Side-chain swaps in a minibinder against a VRR-NUC domain-containing protein

The target is a VRR-NUC domain-containing protein from Candidatus Marsarchaeota.

Target sequence: MSNYTKGRAREYRVKKKLEEEGALWVVRSYGSHGLFDLTAVFPDGTRLIQVKKDYMSPKERRKLEAFARRLRAKNISVEVWFTSPRLRVERFRGSP

Starting binder sequence: METIEELKESPEVKEVMEEIVKSNGFDEEDEKDMKQIVTAMIKGVYENGLTKEILVKALRLFVE

In silico complex, binder last:
């Protein structure tokens, strides 16, 4: 299984989990240099998500943290989801 | 239905984008990242057969 196909499988797993949690829709970002792999829209807010297997570099982490610190809206969260060994979520100043 | 580019260039979307930038104090680099998020949301609205009104409602959560 290619790295591209494995990456898509991880994103699909996270998308399904977000739908189970009540997302109205979950959208994949394609073909662009973006901070986020998924955008999940909920009735009361939006979660901006990067999906990783088990590691995020300090450089990538700093970029997400910087963007999250600039967001003044209370209903938007910046998150990293790690899929291995278990599904785990880190949130970057998106709440409270 | 409007195309992805037509949604992106619509007055309603442009107006809310301006409000997002202003309310959050985004610089040019933040605005670039936000535009990519908006593009993803437009694609999601288009692919799911949703409306511009739903898109704008979702975008307005970034202002609050």
């Amino acid at each position: 299984m290619s790295n591209y196909t494995k990456g898509r499988a991880r994103e699909y797993r996270v998308k399904k989990k977000l739908e189970e949690e009540g997302a109205l829709w979950v959208v994949r970002s394609y073909g662009s240099h973006g901070l986020f792999d998924l955008t999940a829209v909920f009735p009361d807010g939006t979660r901006l998500i990067q999906v990783k297997k088990d590691y995020m570099s300090p450089k990538e982490r700093r970029k997400l943290e910087a963007f999250a610190r600039r967001l003044r809206a209370k209903n938007i969260s910046v998150e990293v989801w790690f899929t291995s060994p278990r599904l785990r979520v880190e949130r970057f100043r998106g709440s409270p | 239905m409007e195309t992805i580019e037509e949604l992106k260039e619509s007055p309603e979307v442009k107006e809310v984008m301006e409000e997002i930038v202003k309310s959050n104090g985004f610089d040019e680099e933040d605005e670039k990242d936000m535009k990519q998020i908006v593009t993803a949301m437009i694609k999601g609205v288009y692919e799911n057969g949703l409306t511009k009104e739903i898109l704008v409602k979702a975008l307005r959560l970034f202002v609050e």

All structures and effects described here come from comparing computed predictions, and none is measured.

(1) The first design changes the binder's isoleucine 4 to methionine, glutamine 36 to asparagine and leucine 50 to phenylalanine. It comes out ahead in the prediction and becomes the parent sequence, the base for further swaps. The shorter Asn36 loses a hydrogen bond to the backbone of target Gly34, and Met4 has no stable contact. Phe50 rests on target Trp25 as leucine did; pairing two aromatic rings may help, but no swap is isolated.

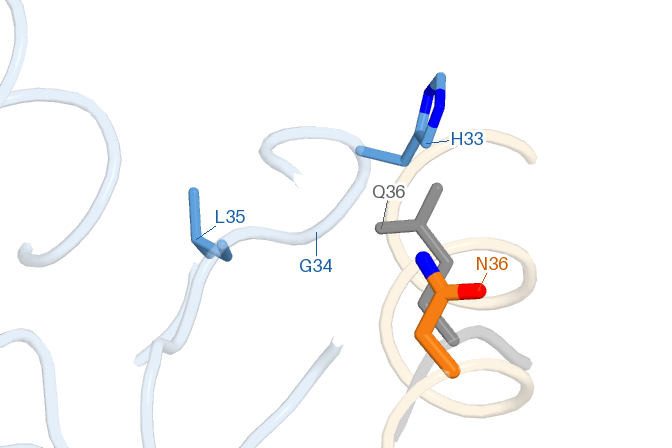
Glutamine 36 to asparagine, with the old side chain in gray, the new one in orange, and target His33, Gly34 and Leu35 in blue. Dashes in these pictures mark polar contacts in a single prediction; only those that persist from model to model count as bonds in the text.

(2) Swapping asparagine 24 to methionine, aspartate 30 to methionine and isoleucine 54 to valine is predicted to be neutral. Met24 keeps target Leu71 but loses hydrogen bonds to the backbone of Arg72 and Ala73. Met30 gives up a salt bridge to target Arg70 and reaches Ala66, while Val54 stays on Trp25. A new salt bridge between binder Glu29 and target Lys63 may offset the losses. The parent sequence stands.

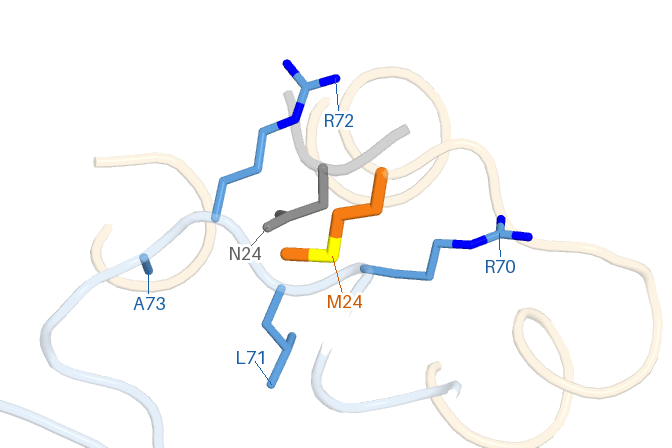
Asparagine 24 to methionine, beside target Arg70, Leu71, Arg72 and Ala73.

(3) This design takes aspartate 30 to phenylalanine, alanine 40 to leucine and phenylalanine 50 to leucine, and it comes out level, so none is kept. Phe30 trades the salt bridge with target Arg70 for added contact with Leu71, while binder Phe26 leaves target Phe67 and Arg70, as though the two binder rings compete for one surface. Leu40 adds target Ser29, and Leu50 still meets Trp25.

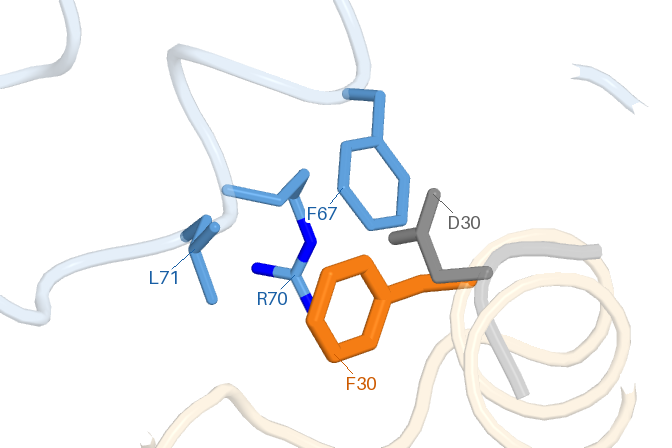
Aspartate 30 to phenylalanine, with target Phe67, Arg70 and Leu71.

(4) With aspartate 30 to phenylalanine, isoleucine 37 to tyrosine and alanine 58 to histidine, the design falls far behind in the prediction. Ile37 lies against target Phe36, Leu48 and Phe67, whereas Tyr37 retains only Leu48. His58 meets target Val41. Since Phe30 also appears in the neutral third design, a bulky, hydroxyl-bearing ring in this hydrophobic patch is a likelier cause, though histidine may contribute.

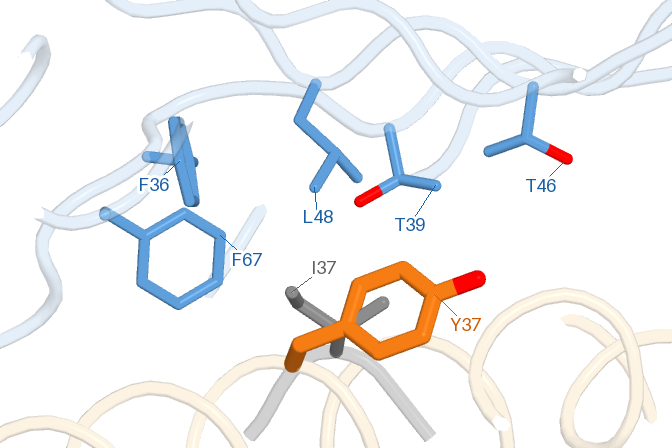
Isoleucine 37 to tyrosine, among target Phe36, Thr39, Thr46, Leu48 and Phe67.

(5) Changing serine 23 to proline, aspartate 27 to proline and isoleucine 37 to arginine is predicted to be strongly deleterious. The binder can no longer be placed reliably, so its new contacts are unknown. Arg37 would bring a charge into the hydrophobic patch, and Pro23 could distort the binder's second helix. Either might explain the result, as might Pro27 constraining the following loop.

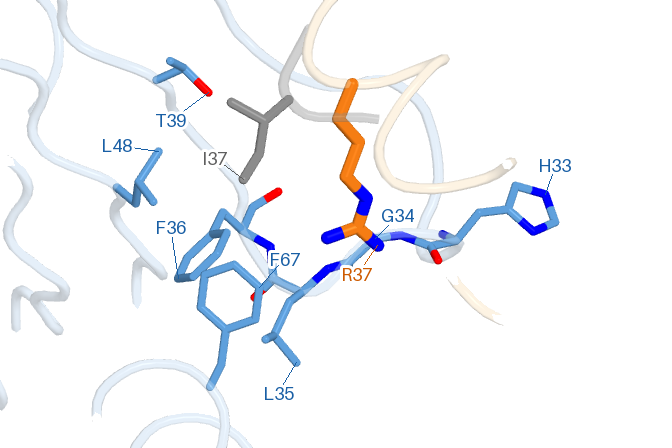
Isoleucine 37 to arginine, laid onto the parent's pose near target Phe36, Leu48 and Phe67.

(6) The swaps asparagine 24 to alanine, isoleucine 37 to threonine and alanine 58 to glutamine leave the prediction about unchanged and are not retained. Ala24 loses the hydrogen bonds to the target backbone, and Thr37 holds only target Leu48. Gln58, however, lies on target Val41 and hydrogen bonds to the backbone of Phe42 and Pro43, which may compensate. Threonine, small and branched like isoleucine, may also be easier to accommodate than tyrosine.

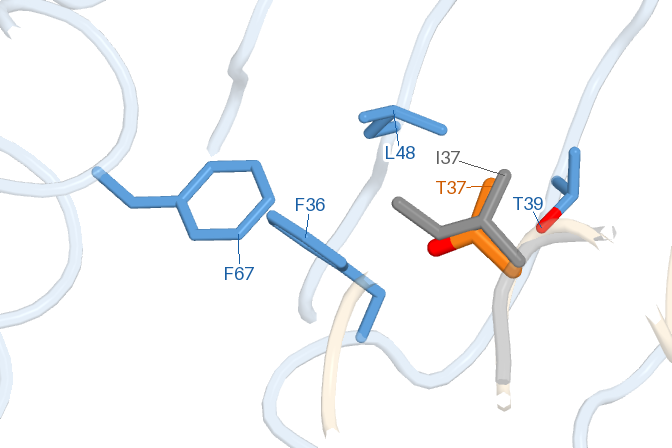
Isoleucine 37 to threonine, with target Phe36, Thr39, Leu48 and Phe67.

(7) A design combining aspartate 33 to histidine, lysine 35 to glutamate and valine 63 to isoleucine is predicted to be neutral. His33 sits against target Leu35 and Phe67 as aspartate did, suggesting that this contact needs no negative charge. Glu35 has no lasting partner on the target, and Ile63, like valine, only grazes target Ala73. The parent sequence is unchanged.

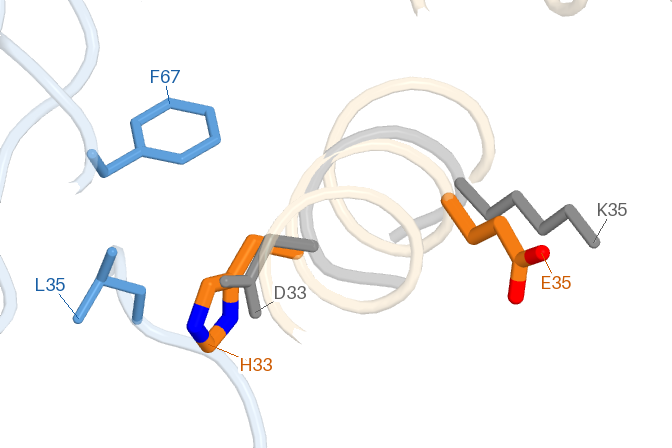
Aspartate 33 to histidine and lysine 35 to glutamate, with target Leu35 and Phe67.

(8) Swapping phenylalanine 50 to glutamine and alanine 58 to leucine is predicted to be beneficial, and both enter the parent sequence. Where alanine scarcely reaches target Val41, Leu58 in the fourth helix spans Val41 and Trp25, plausibly filling a hydrophobic gap. Gln50 stays on target Trp25, which gains binder Asn48 and loses Val45 and Ile54. Binder Lys43 also gains a hydrogen bond to the backbone of target Arg28. Neither swap can be credited alone.

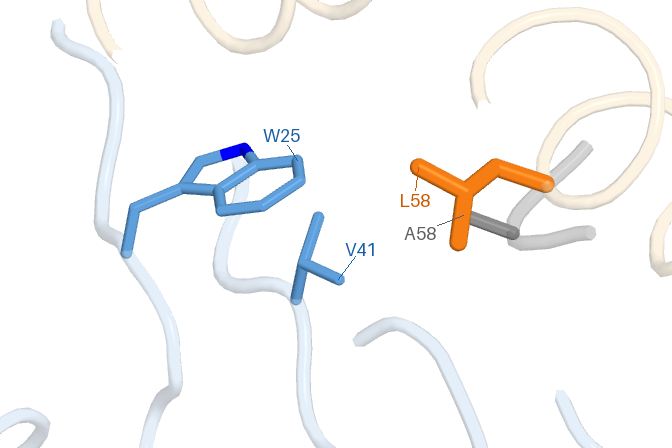
Alanine 58 to leucine, beside target Trp25 and Val41.

(9) Taking isoleucine 37 to methionine and glycine 44 to proline puts the design far behind in the prediction. No dependable bound arrangement emerges. Gly44 lies in the third helix, close to target Trp25 and Val27, where proline could disrupt the helix or crowd the interface. Methionine preserves hydrophobicity at position 37 but changes its shape, and its share of the effect is unknown.

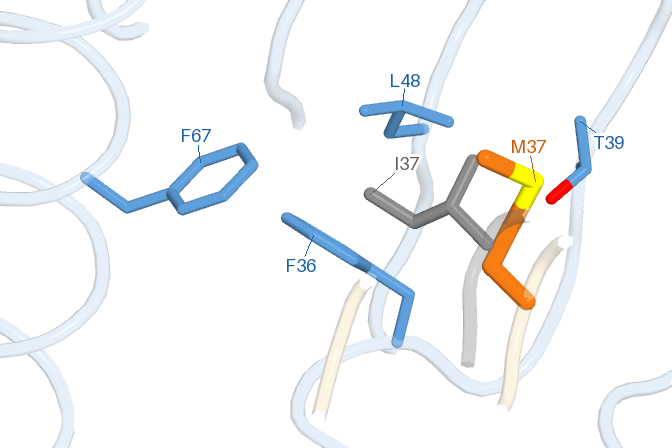
Isoleucine 37 to methionine, with target Phe36, Thr39, Leu48 and Phe67.

(10) The pair phenylalanine 62 to lysine and glutamate 64 to aspartate is predicted to be highly deleterious. The binder's position again becomes uncertain. In the parent sequence, Phe62 covers target Leu48 and Ile76, while Glu64 merely brushes Arg72. Replacing a ring with a charged chain on that nonpolar surface is more likely responsible than shortening the terminal acid.

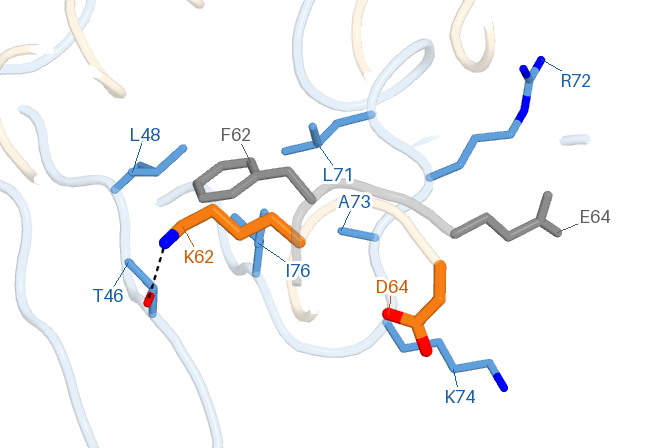
Phenylalanine 62 to lysine and glutamate 64 to aspartate, near target Leu48, Arg72 and Ile76.

(11) With leucine 61 to methionine and glutamate 64 to proline, the design comes out ahead in the prediction and becomes the parent sequence. Two marginal contacts grow firmer: the flexible Met61 settles against target Gly45 and Asn75, and Pro64 against Arg72. Closer packing at the binder's C-terminus may explain the gain. Meanwhile, binder Gln50 switches from packing to a hydrogen bond with target Trp25, and Leu58 loses its contact with that ring.

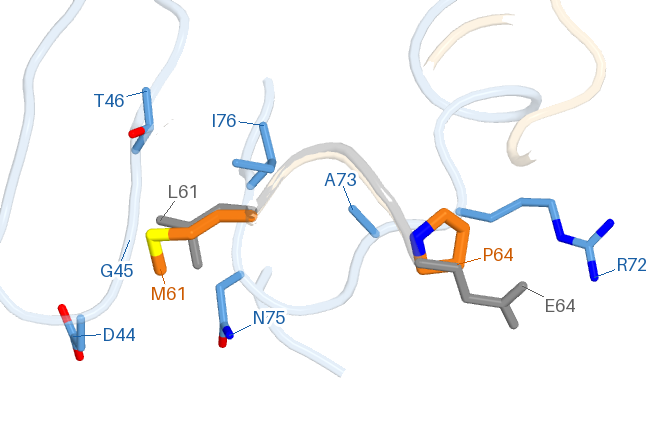
Leucine 61 to methionine and glutamate 64 to proline, near target Gly45, Arg72 and Asn75.

(12) Changing lysine 43 to valine and leucine 58 to valine is predicted to be deleterious. Val43 keeps target Val27 but cannot make lysine's hydrogen bond to the Arg28 backbone, and the bond from binder Gln50 to target Trp25 also disappears. Val58 contacts both target Trp25 and Val41, so the missing hydrogen bonds are a plausible cause, although its smaller size may matter too.

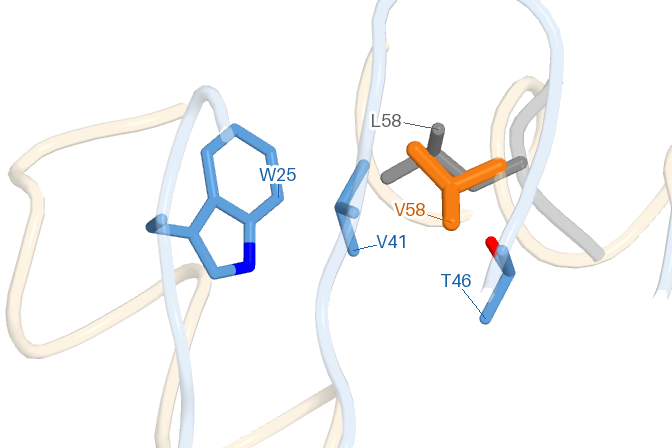
Leucine 58 to valine, with target Trp25, Val41 and Thr46.

(13) The design carrying asparagine 48 to serine and leucine 58 to alanine comes out far behind in the prediction. Both side chains shrink: Ser48 loses target Trp25, and Ala58 only skims Val41. The hydrogen bonds from binder Lys43 and Gln50 vanish as well, suggesting that this side of the interface loosens without enough bulk.

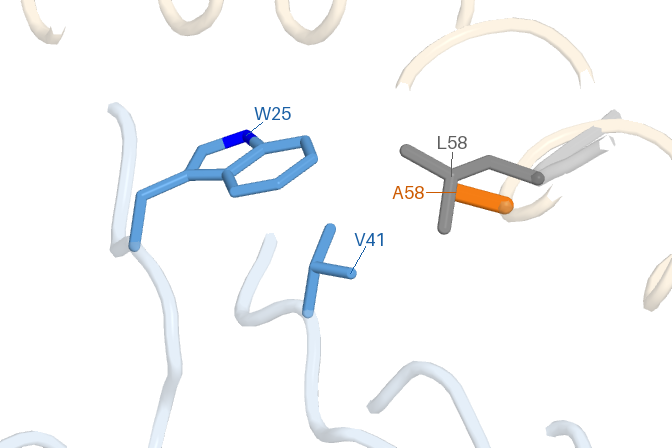
Leucine 58 to alanine, beside target Trp25 and Val41.

(14) Swapping aspartate 27 to threonine and alanine 40 to threonine makes no clear difference to the prediction. Thr27 still touches target Arg70 but forfeits the salt bridge. Thr40 meets target Ser29 and hydrogen bonds to the backbone of Tyr30, which also gains a bond from binder Asn36. Gains and losses may cancel, and the parent sequence stays.

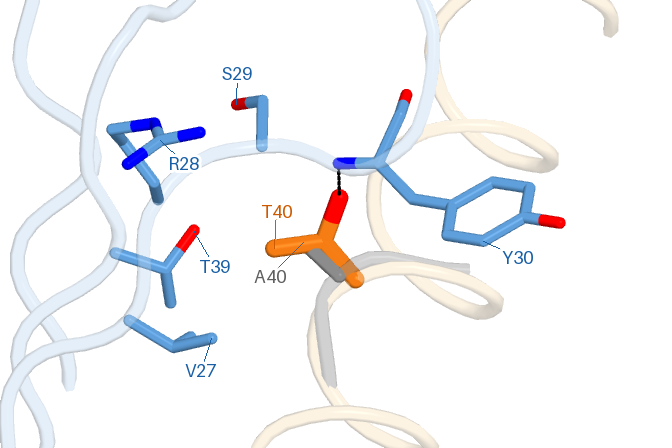
Alanine 40 to threonine, near target Val27, Ser29 and Tyr30.

(15) Together, threonine 39 to alanine and methionine 41 to leucine are predicted to be neutral and are not adopted. Binder position 39 makes no persistent contact in either form. Leu41 keeps target Thr39 but loses Val41, while binder Val45 and Leu58 return to target Trp25, apparently redistributing the hydrophobic packing.

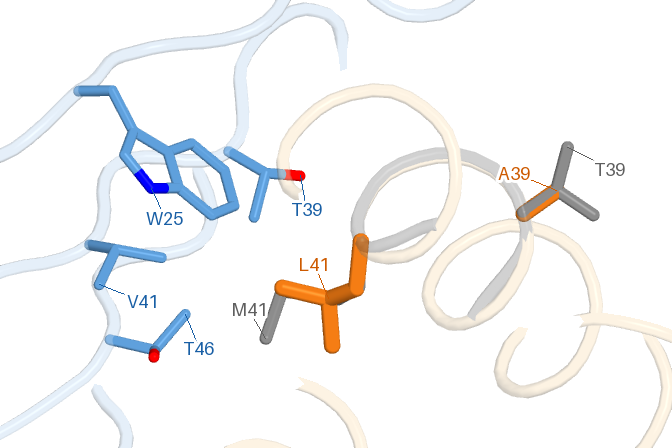
Methionine 41 to leucine and threonine 39 to alanine, with target Trp25, Thr39, Val41 and Thr46.

(16) A design with glycine 25 to proline, threonine 51 to serine and valine 63 to isoleucine comes out even with the parent sequence, which is retained. Pro25 lies against target Arg70 and Arg72, while Ser51 and Ile63 make little or no contact. Binder Glu29 gains a salt bridge to target Lys63, perhaps balanced by the loss of Gln50's hydrogen bond to target Trp25.

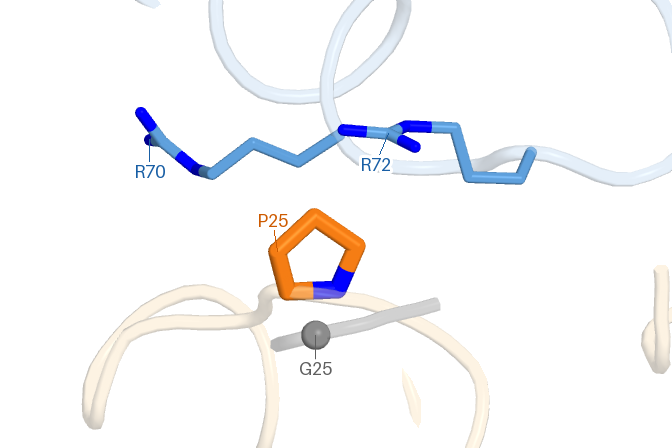
Glycine 25 to proline, beside target Arg70 and Arg72.

The best design overall is the eleventh, which comes out far ahead of the start and has a confidently predicted interface. It differs from the starting binder by Met4, Asn36, Gln50, Leu58, Met61 and Pro64.

Final binder sequence: METMEELKESPEVKEVMEEIVKSNGFDEEDEKDMKNIVTAMIKGVYENGQTKEILVKLLRMFVP

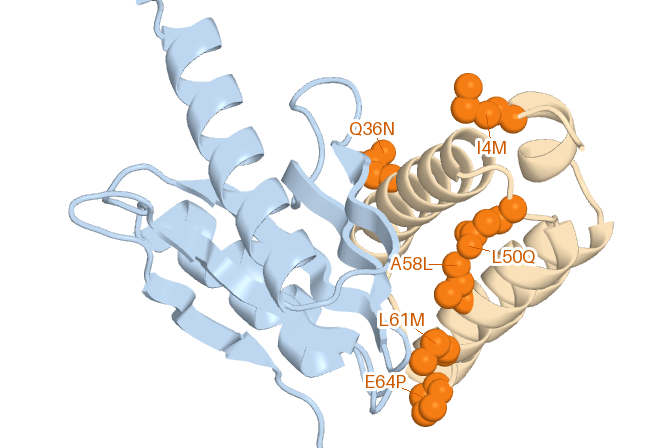
The whole final complex, with the target in pale blue, the binder in pale orange, and side chains that differ from the start as orange spheres.

The predictions favor a hydrophobic center, with binder Ile37 on target Phe36, Leu48 and Phe67, binder Phe62 on target Leu48 and Ile76, and binder Phe26 on target Phe67, Arg70 and Leu71. They also favor designs with a leucine-sized side chain at position 58 against target Val41, methionine or leucine at 41 against target Thr39, and Met61 and Pro64 against the target's loops.

Polar binder residues complete the modelled interface. Asp27 and Asp30 pair with target Arg70, Asn24 and Lys43 hydrogen bond to the target backbone, and Asn48 and Gln50 engage target Trp25. Binder positions 24, 27 and 30 appear replaceable when other contacts form.

The predictions disfavor designs with a large aromatic or charged residue at 37, lysine at 62, prolines within the helices, or shorter side chains at 58 together with 43 or 48. Because every design changes several residues, these preferences remain inferences from combined swaps.